# Antibody side chains at the surface of a VRR-NUC domain protein

The target was a VRR-NUC domain-containing protein from an uncultured Megasphaera species, and the sequence may represent one domain of it.

Target sequence: MESSIEKYFKAQCEKRGWLCLKIVSPSRRGVPDRLVIRSSARMAFVELKRPSGRLSGPQKAMIKRFKEFKVEVYVIWSKEEAHALIRRWEEEG

The binder was an antibody Fv of 236 residues. Its heavy- and light-chain residues carry the prefixes H: and L:, target residues carry none, and numbering is sequential along each chain.

Starting design: VH: EVQLQQSGPGLVKPSQTLSLTCAISGDSVSRGDNYWNWIRQSPSRGLEWLGRTLNIPPVSNDYAVSVKSRITINPDTSKNQFSLQLNSVTPEDTAVYYCARQRAGFINSGQYKALDVWGQGTMVTVSS VL: QAVVTQPASVSGSPGQSITISCTGTSSDIGDDYSVSWYQQHPGKAPKLIIYEDDERPSGISYRFSGSKSGNTASLTISGLQAEDEANYYCSSAGPGFSFGGGTKVTVL

The predicted pose of the binder on its target:
Amino acid sequence: MESSIEKYFKAQCEKRGWLCLKIVSPSRRGVPDRLVIRSSARMAFVELKRPSGRLSGPQKAMIKRFKEFKVEVYVIWSKEEAHALIRRWEEEG
Amino acid sequence: EVQLQQSGPGLVKPSQTLSLTCAISGDSVSRGDNYWNWIRQSPSRGLEWLGRTLNIPPVSNDYAVSVKSRITINPDTSKNQFSLQLNSVTPEDTAVYYCARQRAGFINSGQYKALDVWGQGTMVTVSS
Amino acid sequence: QAVVTQPASVSGSPGQSITISCTGTSSDIGDDYSVSWYQQHPGKAPKLIIYEDDERPSGISYRFSGSKSGNTASLTISGLQAEDEANYYCSSAGPGFSFGGGTKVTVL
Repeated sequence: MESSIEKYFKAQCEKRGWLCLKIVSPSRRGVPDRLVIRSSARMAFVELKRPSGRLSGPQKAMIKRFKEFKVEVYVIWSKEEAHALIRRWEEEG
Repeated sequence: EVQLQQSGPGLVKPSQTLSLTCAISGDSVSRGDNYWNWIRQSPSRGLEWLGRTLNIPPVSNDYAVSVKSRITINPDTSKNQFSLQLNSVTPEDTAVYYCARQRAGFINSGQYKALDVWGQGTMVTVSS
Repeated sequence: QAVVTQPASVSGSPGQSITISCTGTSSDIGDDYSVSWYQQHPGKAPKLIIYEDDERPSGISYRFSGSKSGNTASLTISGLQAEDEANYYCSSAGPGFSFGGGTKVTVL
């Protein structure tokens, strides 16, 4: 189910010409729902949660694995947090 | 390492405005990936969250209902700090005031949904 | 009104384990709300020791562990040491933060 936060985030990425890909991994649990590609070598996974949402055990484990590989993962619980991430990425160019 | 250094007067007369500042080193108030919080602690009320700011355009503030009519929290990007103003104080506002950082959805390298870095505290007495 | 409740005090002997409870309603704690724990020594600011119910920040001893079941979160301190004597606060992260009243831990 796509939340209003996820719809907002997706739209903001697309407005800027960034790919906001929905990720489905049938063989691996806990993979973040979105991969955002902004340009060459600028990629990050994003998990968007409702404000009361929690990371599951598999999600926590996968995020720790990604950190070991130095892969950026963001977890966003509000539209304001999504906006802050978008602004940060705009400033990185 | 991130450090928060508080400053401001320790004595305020009733009906006046309490004003405190929290200076940030090792991080930036303008990054937009942290909430910057104020909390106070008194013997009668324990720890009490007052509010926070998220420095994004436009600035997003959340205030506790108990103080919402009297509180203002402002980021200051030029000085890398944020402030607390609490209007019309009474002796009930006597407390140790703390500033604290909260990660705003960033979990790559930090503790989220928690107050992970605290200032040293400022004792504020409201007395005539 | 969001209220989280802790016992006023807990004591234990050096080397033993103690547990501090933090109880609220499903709208205060429960599955949807993150619980954090803070340690505060006299005259000092609170220090984060557990976040997201059971995660330890870097630099926090594995002697501290958190858990949550239903509407009750728990902090367990194993291998109790004199330096663990402090006040401990739970907090629930919702629209803002709600803090428990604190638990004074005494090492006998």

The site spanned a loop from Arg50 to Leu55, a helix bearing Lys60, Lys64 and Lys67, a strand and loop from Tyr74 to Ser78, and a helix from Glu80 to Arg88. All structures and outcomes here were computed, not measured in an assay. Each variant was made from the best design so far, the baseline, and compared with it.

## The heavy-chain loops

Changing H:Gly105 to Lys, in CDR-H3, gave a predicted loss in affinity. Neither the starting design nor this variant could be placed reliably on the target, so contacts offered no explanation.

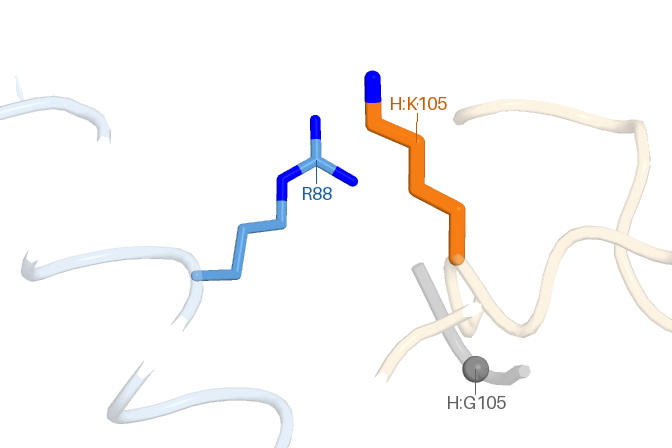
H:Gly105 to Lys near Arg88, with the old binder laid onto the new pose; close-ups show the old side chain in gray, the new in orange and target residues in blue. Here and below, any dashes link polar atoms that lie close in one sampled model; the text goes by what most predictions agree on, which may be fewer bonds.

With H:Asp33 to Ser in CDR-H1 and H:Ile56 to Leu in CDR-H2, the binder ended up binding worse in the model. Its position remained uncertain, and the effects of the two changes could not be separated.

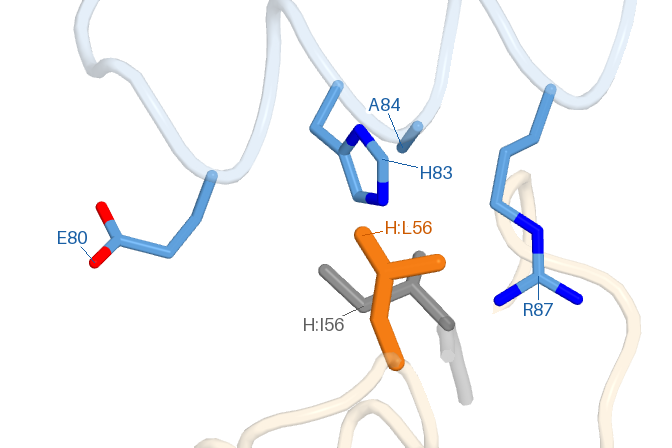
H:Ile56 to Leu, with Glu80, His83, Ala84 and Arg87.

After H:Asn108 to Glu and H:Lys113 to Arg, both in CDR-H3, the modelled interface was plausibly more stable. A defined pose now emerged. H:Glu108 made a backbone hydrogen bond to Lys67 and lay against Glu72 and Tyr74, while H:Arg113 hydrogen-bonded to the backbone of Pro51 and Gly53 and rested on Trp77. Arginine's flat guanidinium group suits both carbonyl oxygens and aromatic rings, although neither change was tested alone. The pair became part of the baseline.

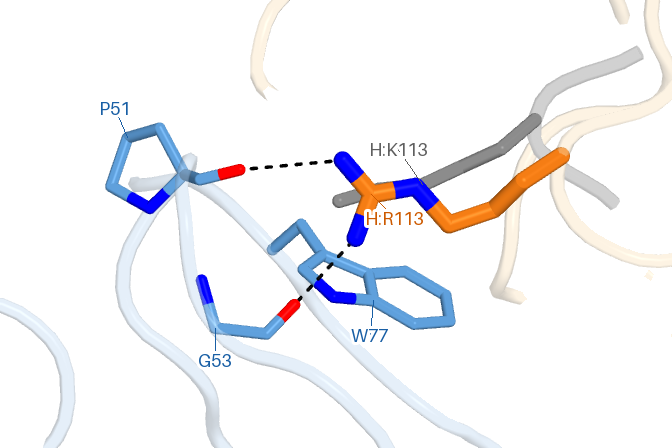
H:Lys113 to Arg, with Pro51, Gly53 and Trp77.

## CDR-L1 and the heavy-chain face

Carrying L:Ile29 to Val in CDR-L1, the binder was predicted to bind better than the baseline. The isoleucine had made no persistent contact, the valine only grazed Ser52, and H:Phe106 lost its packing on Ile76. These contacts did not account for the gain, which may have come from how the loop settled. The valine was kept.

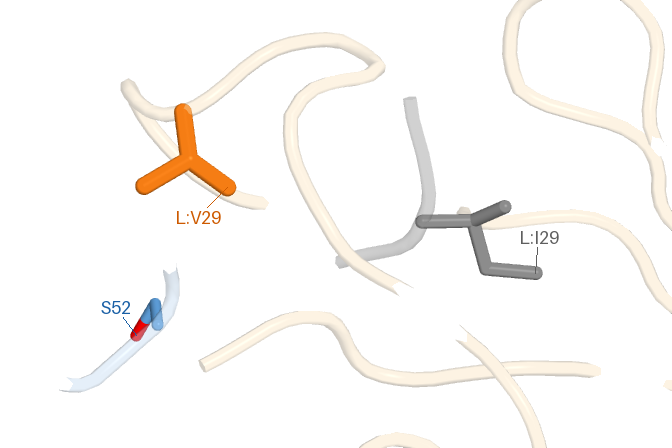
L:Ile29 to Val near Ser52, with the old binder laid onto the new pose.

With L:Asp32 to Tyr, in the same loop, the model made the binder probably much weaker than the baseline. The aspartate had formed a salt bridge with Arg50 and a hydrogen bond to the backbone of Arg54, whereas the variant could not be reliably positioned. A bulky, neutral ring was presumably a poor substitute for a compact carboxylate at this basic loop.

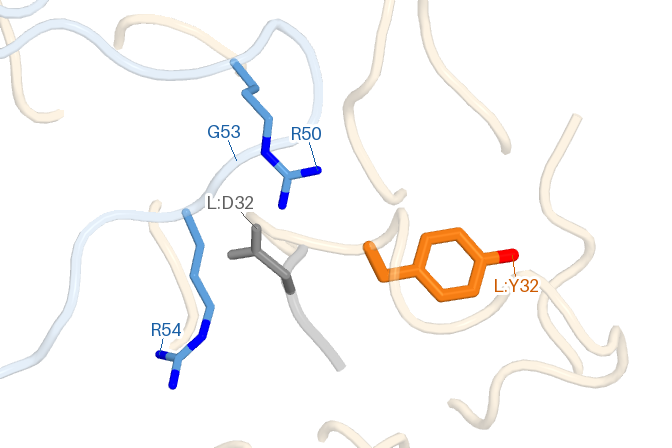
L:Asp32 to Tyr, with Arg50, Gly53 and Arg54, the variant laid onto the earlier design's pose.

Together, H:Ile56 to His and L:Ser34 to Gln were expected to weaken the complex greatly. The isoleucine had packed against Glu80 and the serine had brushed Arg54, but the model now found no dependable arrangement. Either the more polar histidine or the longer glutamine could have been responsible.

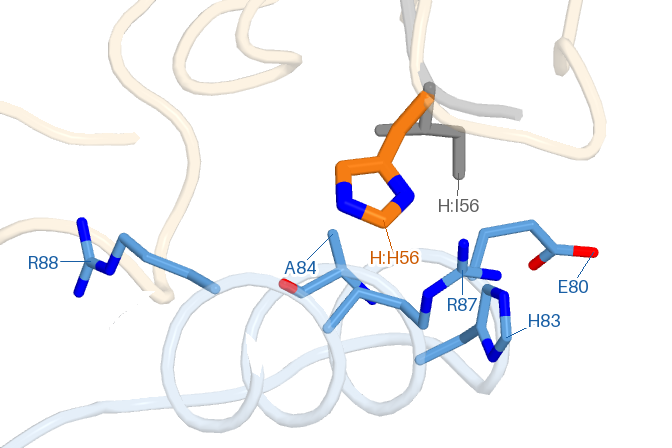
H:Ile56 to His, with Glu80, His83, Ala84, Arg87 and Arg88.

The variant H:Phe106 to Leu, in CDR-H3, showed a computed loss in affinity. The phenyl ring had lain against Tyr74, Ala84, Leu85 and Arg88, bridging strand and helix, and leucine retained only Tyr74. New packing of H:Ala104 on Glu81 and a backbone hydrogen bond between L:Tyr33 and Ser52 did not compensate. The smaller side chain apparently underfilled this largely hydrophobic patch.

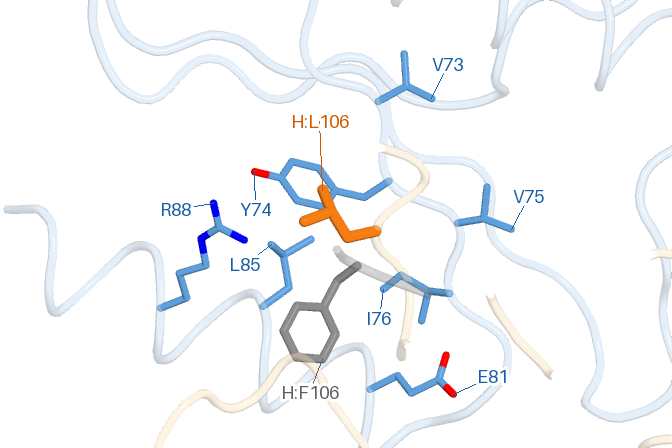
H:Phe106 to Leu, with Tyr74, Ile76, Glu81, Leu85 and Arg88 among the target residues.

As for H:Tyr35 to Val in CDR-H1, the predicted binding was far worse. The tyrosine had both packed against Glu81 and hydrogen-bonded to it, and without it the pose became uncertain. Valine has neither the reach nor the hydroxyl, which probably explains the loss.

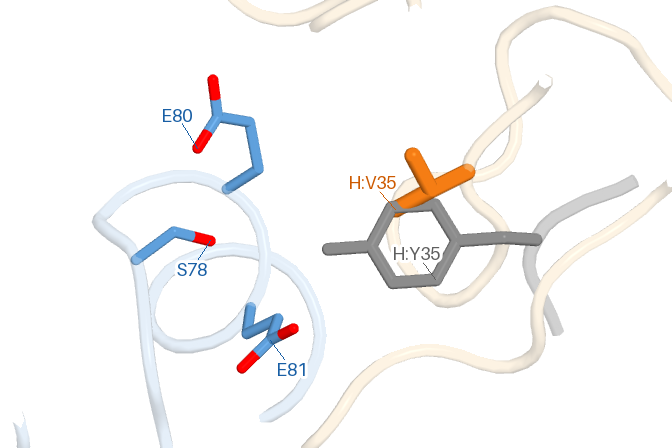
H:Tyr35 to Val, with Ser78, Glu80 and Glu81.

The computed interface after L:Ser34 to Pro was plausibly less stable. The serine's light contact with Arg54 disappeared, and proline made no lasting contact in its place. Since so little was lost directly, proline may also have constrained the backbone near L:Asp32.

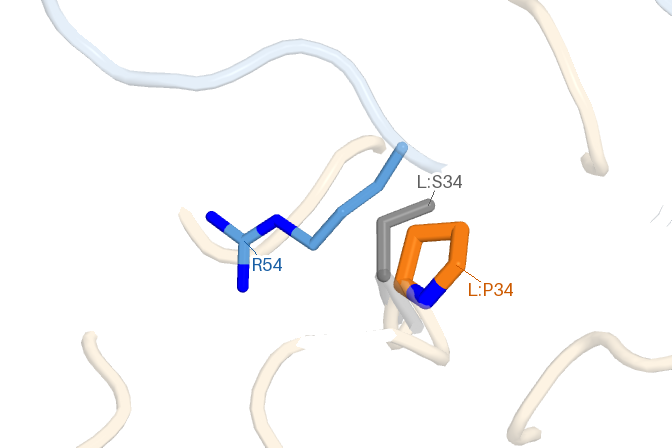
L:Ser34 to Pro, with Arg54.

## The face of the Glu80 to Arg88 helix

Carrying H:Pro57 to Asn in CDR-H2, the binder bound better than the baseline in the prediction. Proline had made a backbone hydrogen bond to His83 and packed on Arg87, whereas asparagine merely skimmed both. H:Leu54 also left Glu80, H:Phe106 left Tyr74, and H:Arg113 lost its bond to Gly53. The contacts therefore did not explain the result, though a more flexible loop might. The change was carried forward.

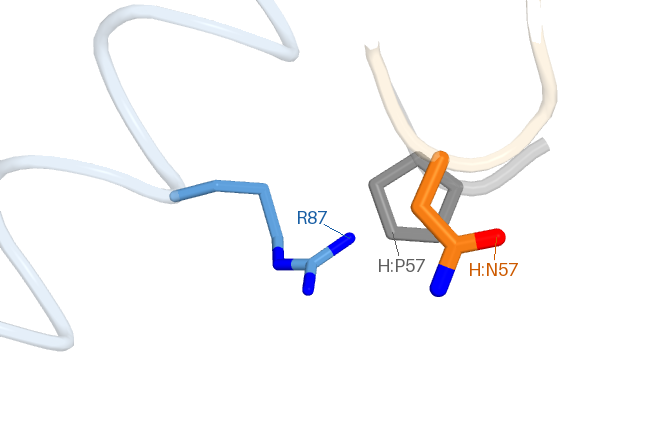
H:Pro57 to Asn, with Arg87.

With H:Ala104 to Leu in CDR-H3, the model indicated a probably stronger binder than the baseline. Alanine had no consistent contact, but leucine reached Glu81, whose methylene groups offer a nonpolar surface. H:Leu54 returned to Glu80, H:Phe106 returned to Tyr74, and H:Ile56 gained His83. Better filling along the helix seemingly outweighed the loss of H:Phe106 packing on Glu81 and of a salt bridge between L:Glu55 and Lys60. This variant became the baseline.

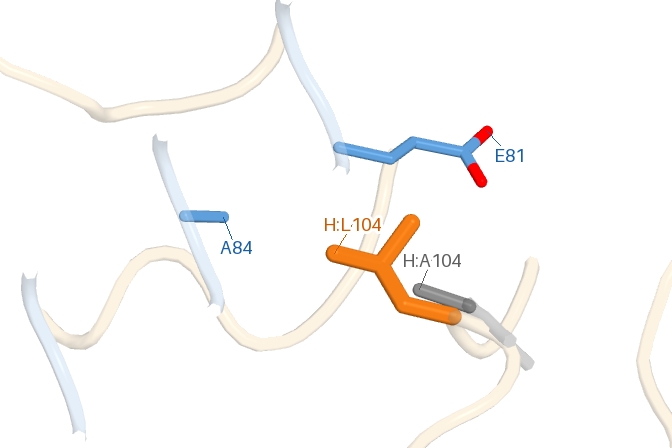
H:Ala104 to Leu, with Glu81 and Ala84.

## The lysine-bearing helix and surrounding loops

The change of H:Gly110 to Asp, in CDR-H3, was expected to weaken the complex substantially. The glycine had no stable contact, and the aspartate came only marginally against Lys67. Meanwhile, L:Asp32 lost its hydrogen bond to the Arg54 backbone and L:Ser34 lost its packing on Arg54. The loop may have needed glycine's conformational freedom to seat the Fv.

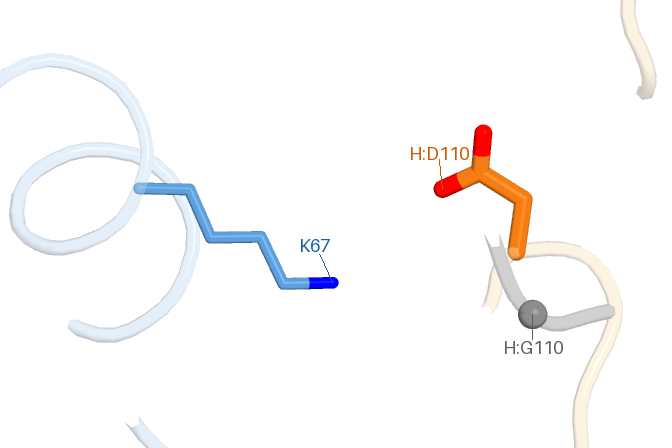
H:Gly110 to Asp, with Lys67.

The variant L:Glu55 to Tyr, in CDR-L2, gave a predicted drop in affinity. A salt bridge with Lys64 was exchanged for packing on Lys60. Although H:Arg113 and L:Glu52 gained hydrogen bonds to the backbone of Gly53 and Leu55 respectively, this basic helix appeared to prefer a complementary charge.

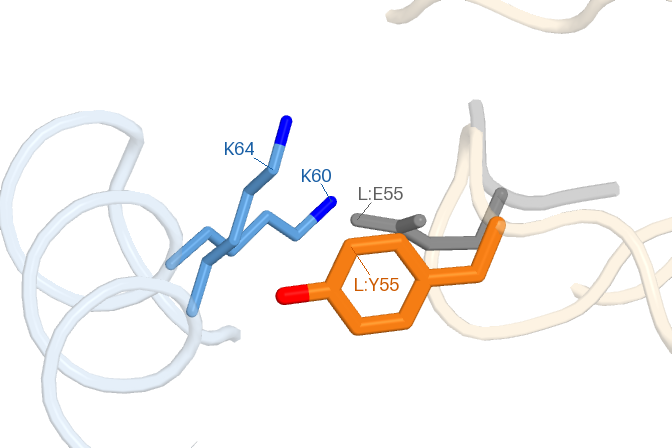
L:Glu55 to Tyr, with Lys60 and Lys64.

With H:Asn34 to Gln in CDR-H1, the binder ended up with much poorer modelled binding. Neither amide engaged the target steadily, yet the neighbouring H:Tyr35 lost its hydrogen bond to Glu81, and the same light-chain contacts with Arg54 disappeared. The extra methylene may have disturbed the loop that positions the tyrosine.

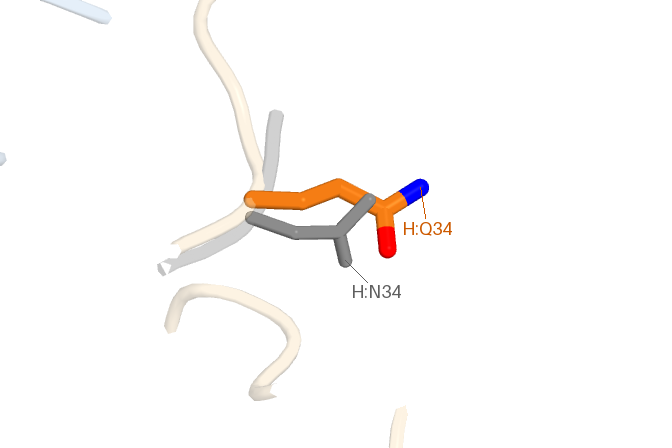
H:Asn34 to Gln, with no target residue close enough to be drawn.

After L:Gly94 to Leu in CDR-L3, the predicted interface was plausibly far less stable. Glycine had sat lightly against Pro51 and Ser52, and leucine kept neither contact. H:Arg113 gained a bond to the Gly53 backbone and L:Tyr33 packed on Ser52, but the H:Tyr35 bond to Glu81 and the Arg54 contacts of L:Asp32 and L:Ser34 were lost. The added bulk probably shifted the binder.

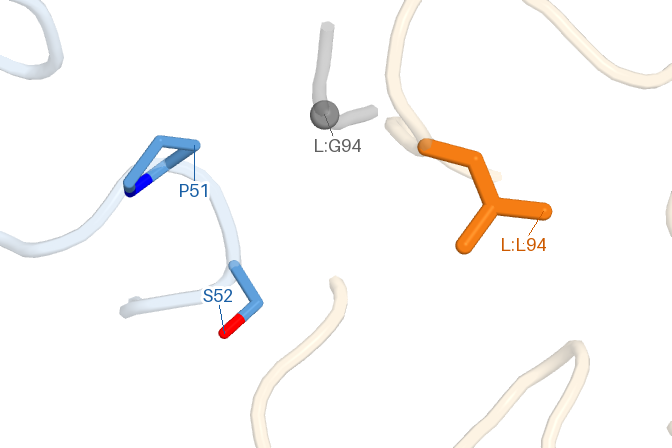
L:Gly94 to Leu, with Pro51 and Ser52.

Carrying L:Glu52 to Gly in CDR-L2, the binder was computed to bind far worse than the baseline. The glutamate had made a backbone hydrogen bond to Lys60, and the variant had no well-defined position. That bond alone hardly explained so large an effect; lost negative charge or a looser loop may have contributed.

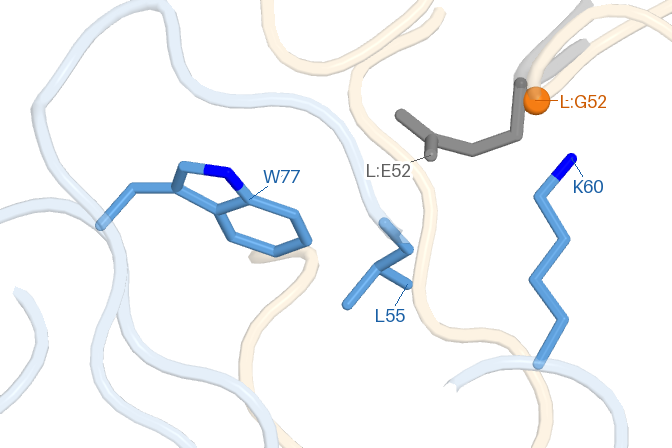
L:Glu52 to Gly, with Leu55, Lys60 and Trp77, the variant laid onto the earlier design's pose.

## The assembled interface

The best design combined H:Pro57 to Asn, H:Ala104 to Leu, H:Asn108 to Glu, H:Lys113 to Arg and L:Ile29 to Val. It was predicted to bind far better than the starting design, with a confidently modelled interface.

Final design: VH: EVQLQQSGPGLVKPSQTLSLTCAISGDSVSRGDNYWNWIRQSPSRGLEWLGRTLNINPVSNDYAVSVKSRITINPDTSKNQFSLQLNSVTPEDTAVYYCARQRLGFIESGQYRALDVWGQGTMVTVSS VL: QAVVTQPASVSGSPGQSITISCTGTSSDVGDDYSVSWYQQHPGKAPKLIIYEDDERPSGISYRFSGSKSGNTASLTISGLQAEDEANYYCSSAGPGFSFGGGTKVTVL

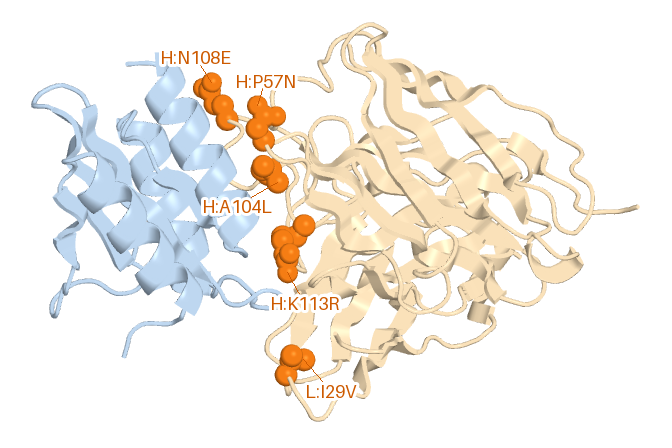
The whole final complex, with the target in pale blue, the binder in pale orange and side chains that differ from the start as orange spheres.

The predictions favored a heavy chain that packed against the target's strand and last helix. This called for an aromatic ring at H:106 between Tyr74 and Leu85, a hydrogen-bonding tyrosine at H:35 and a leucine at H:104 against Glu81. H:Leu54 and H:Ile56 covered Glu80. H:Arg113 and H:Glu108, favored as a pair, reached the Pro51 backbone and Lys67 respectively, while H:Arg113 and H:Tyr112 lay on Trp77.

On the light chain, the predictions favored acidic residues facing the target's basic surface, notably L:Asp32 at Arg50, L:Glu55 at Lys64 and L:Glu52 near Lys60. L:Asp53 and L:Asp54 also paired with Arg54 and Lys60, but were not varied.

The predictions argued against neutralizing the tested acids, shrinking the aromatics at H:35 and H:106, or placing proline at L:34. They also disfavored enlarging H:Gly110, L:Gly94 or H:Asn34, which made little contact themselves but appeared to keep the rest of the interface in place.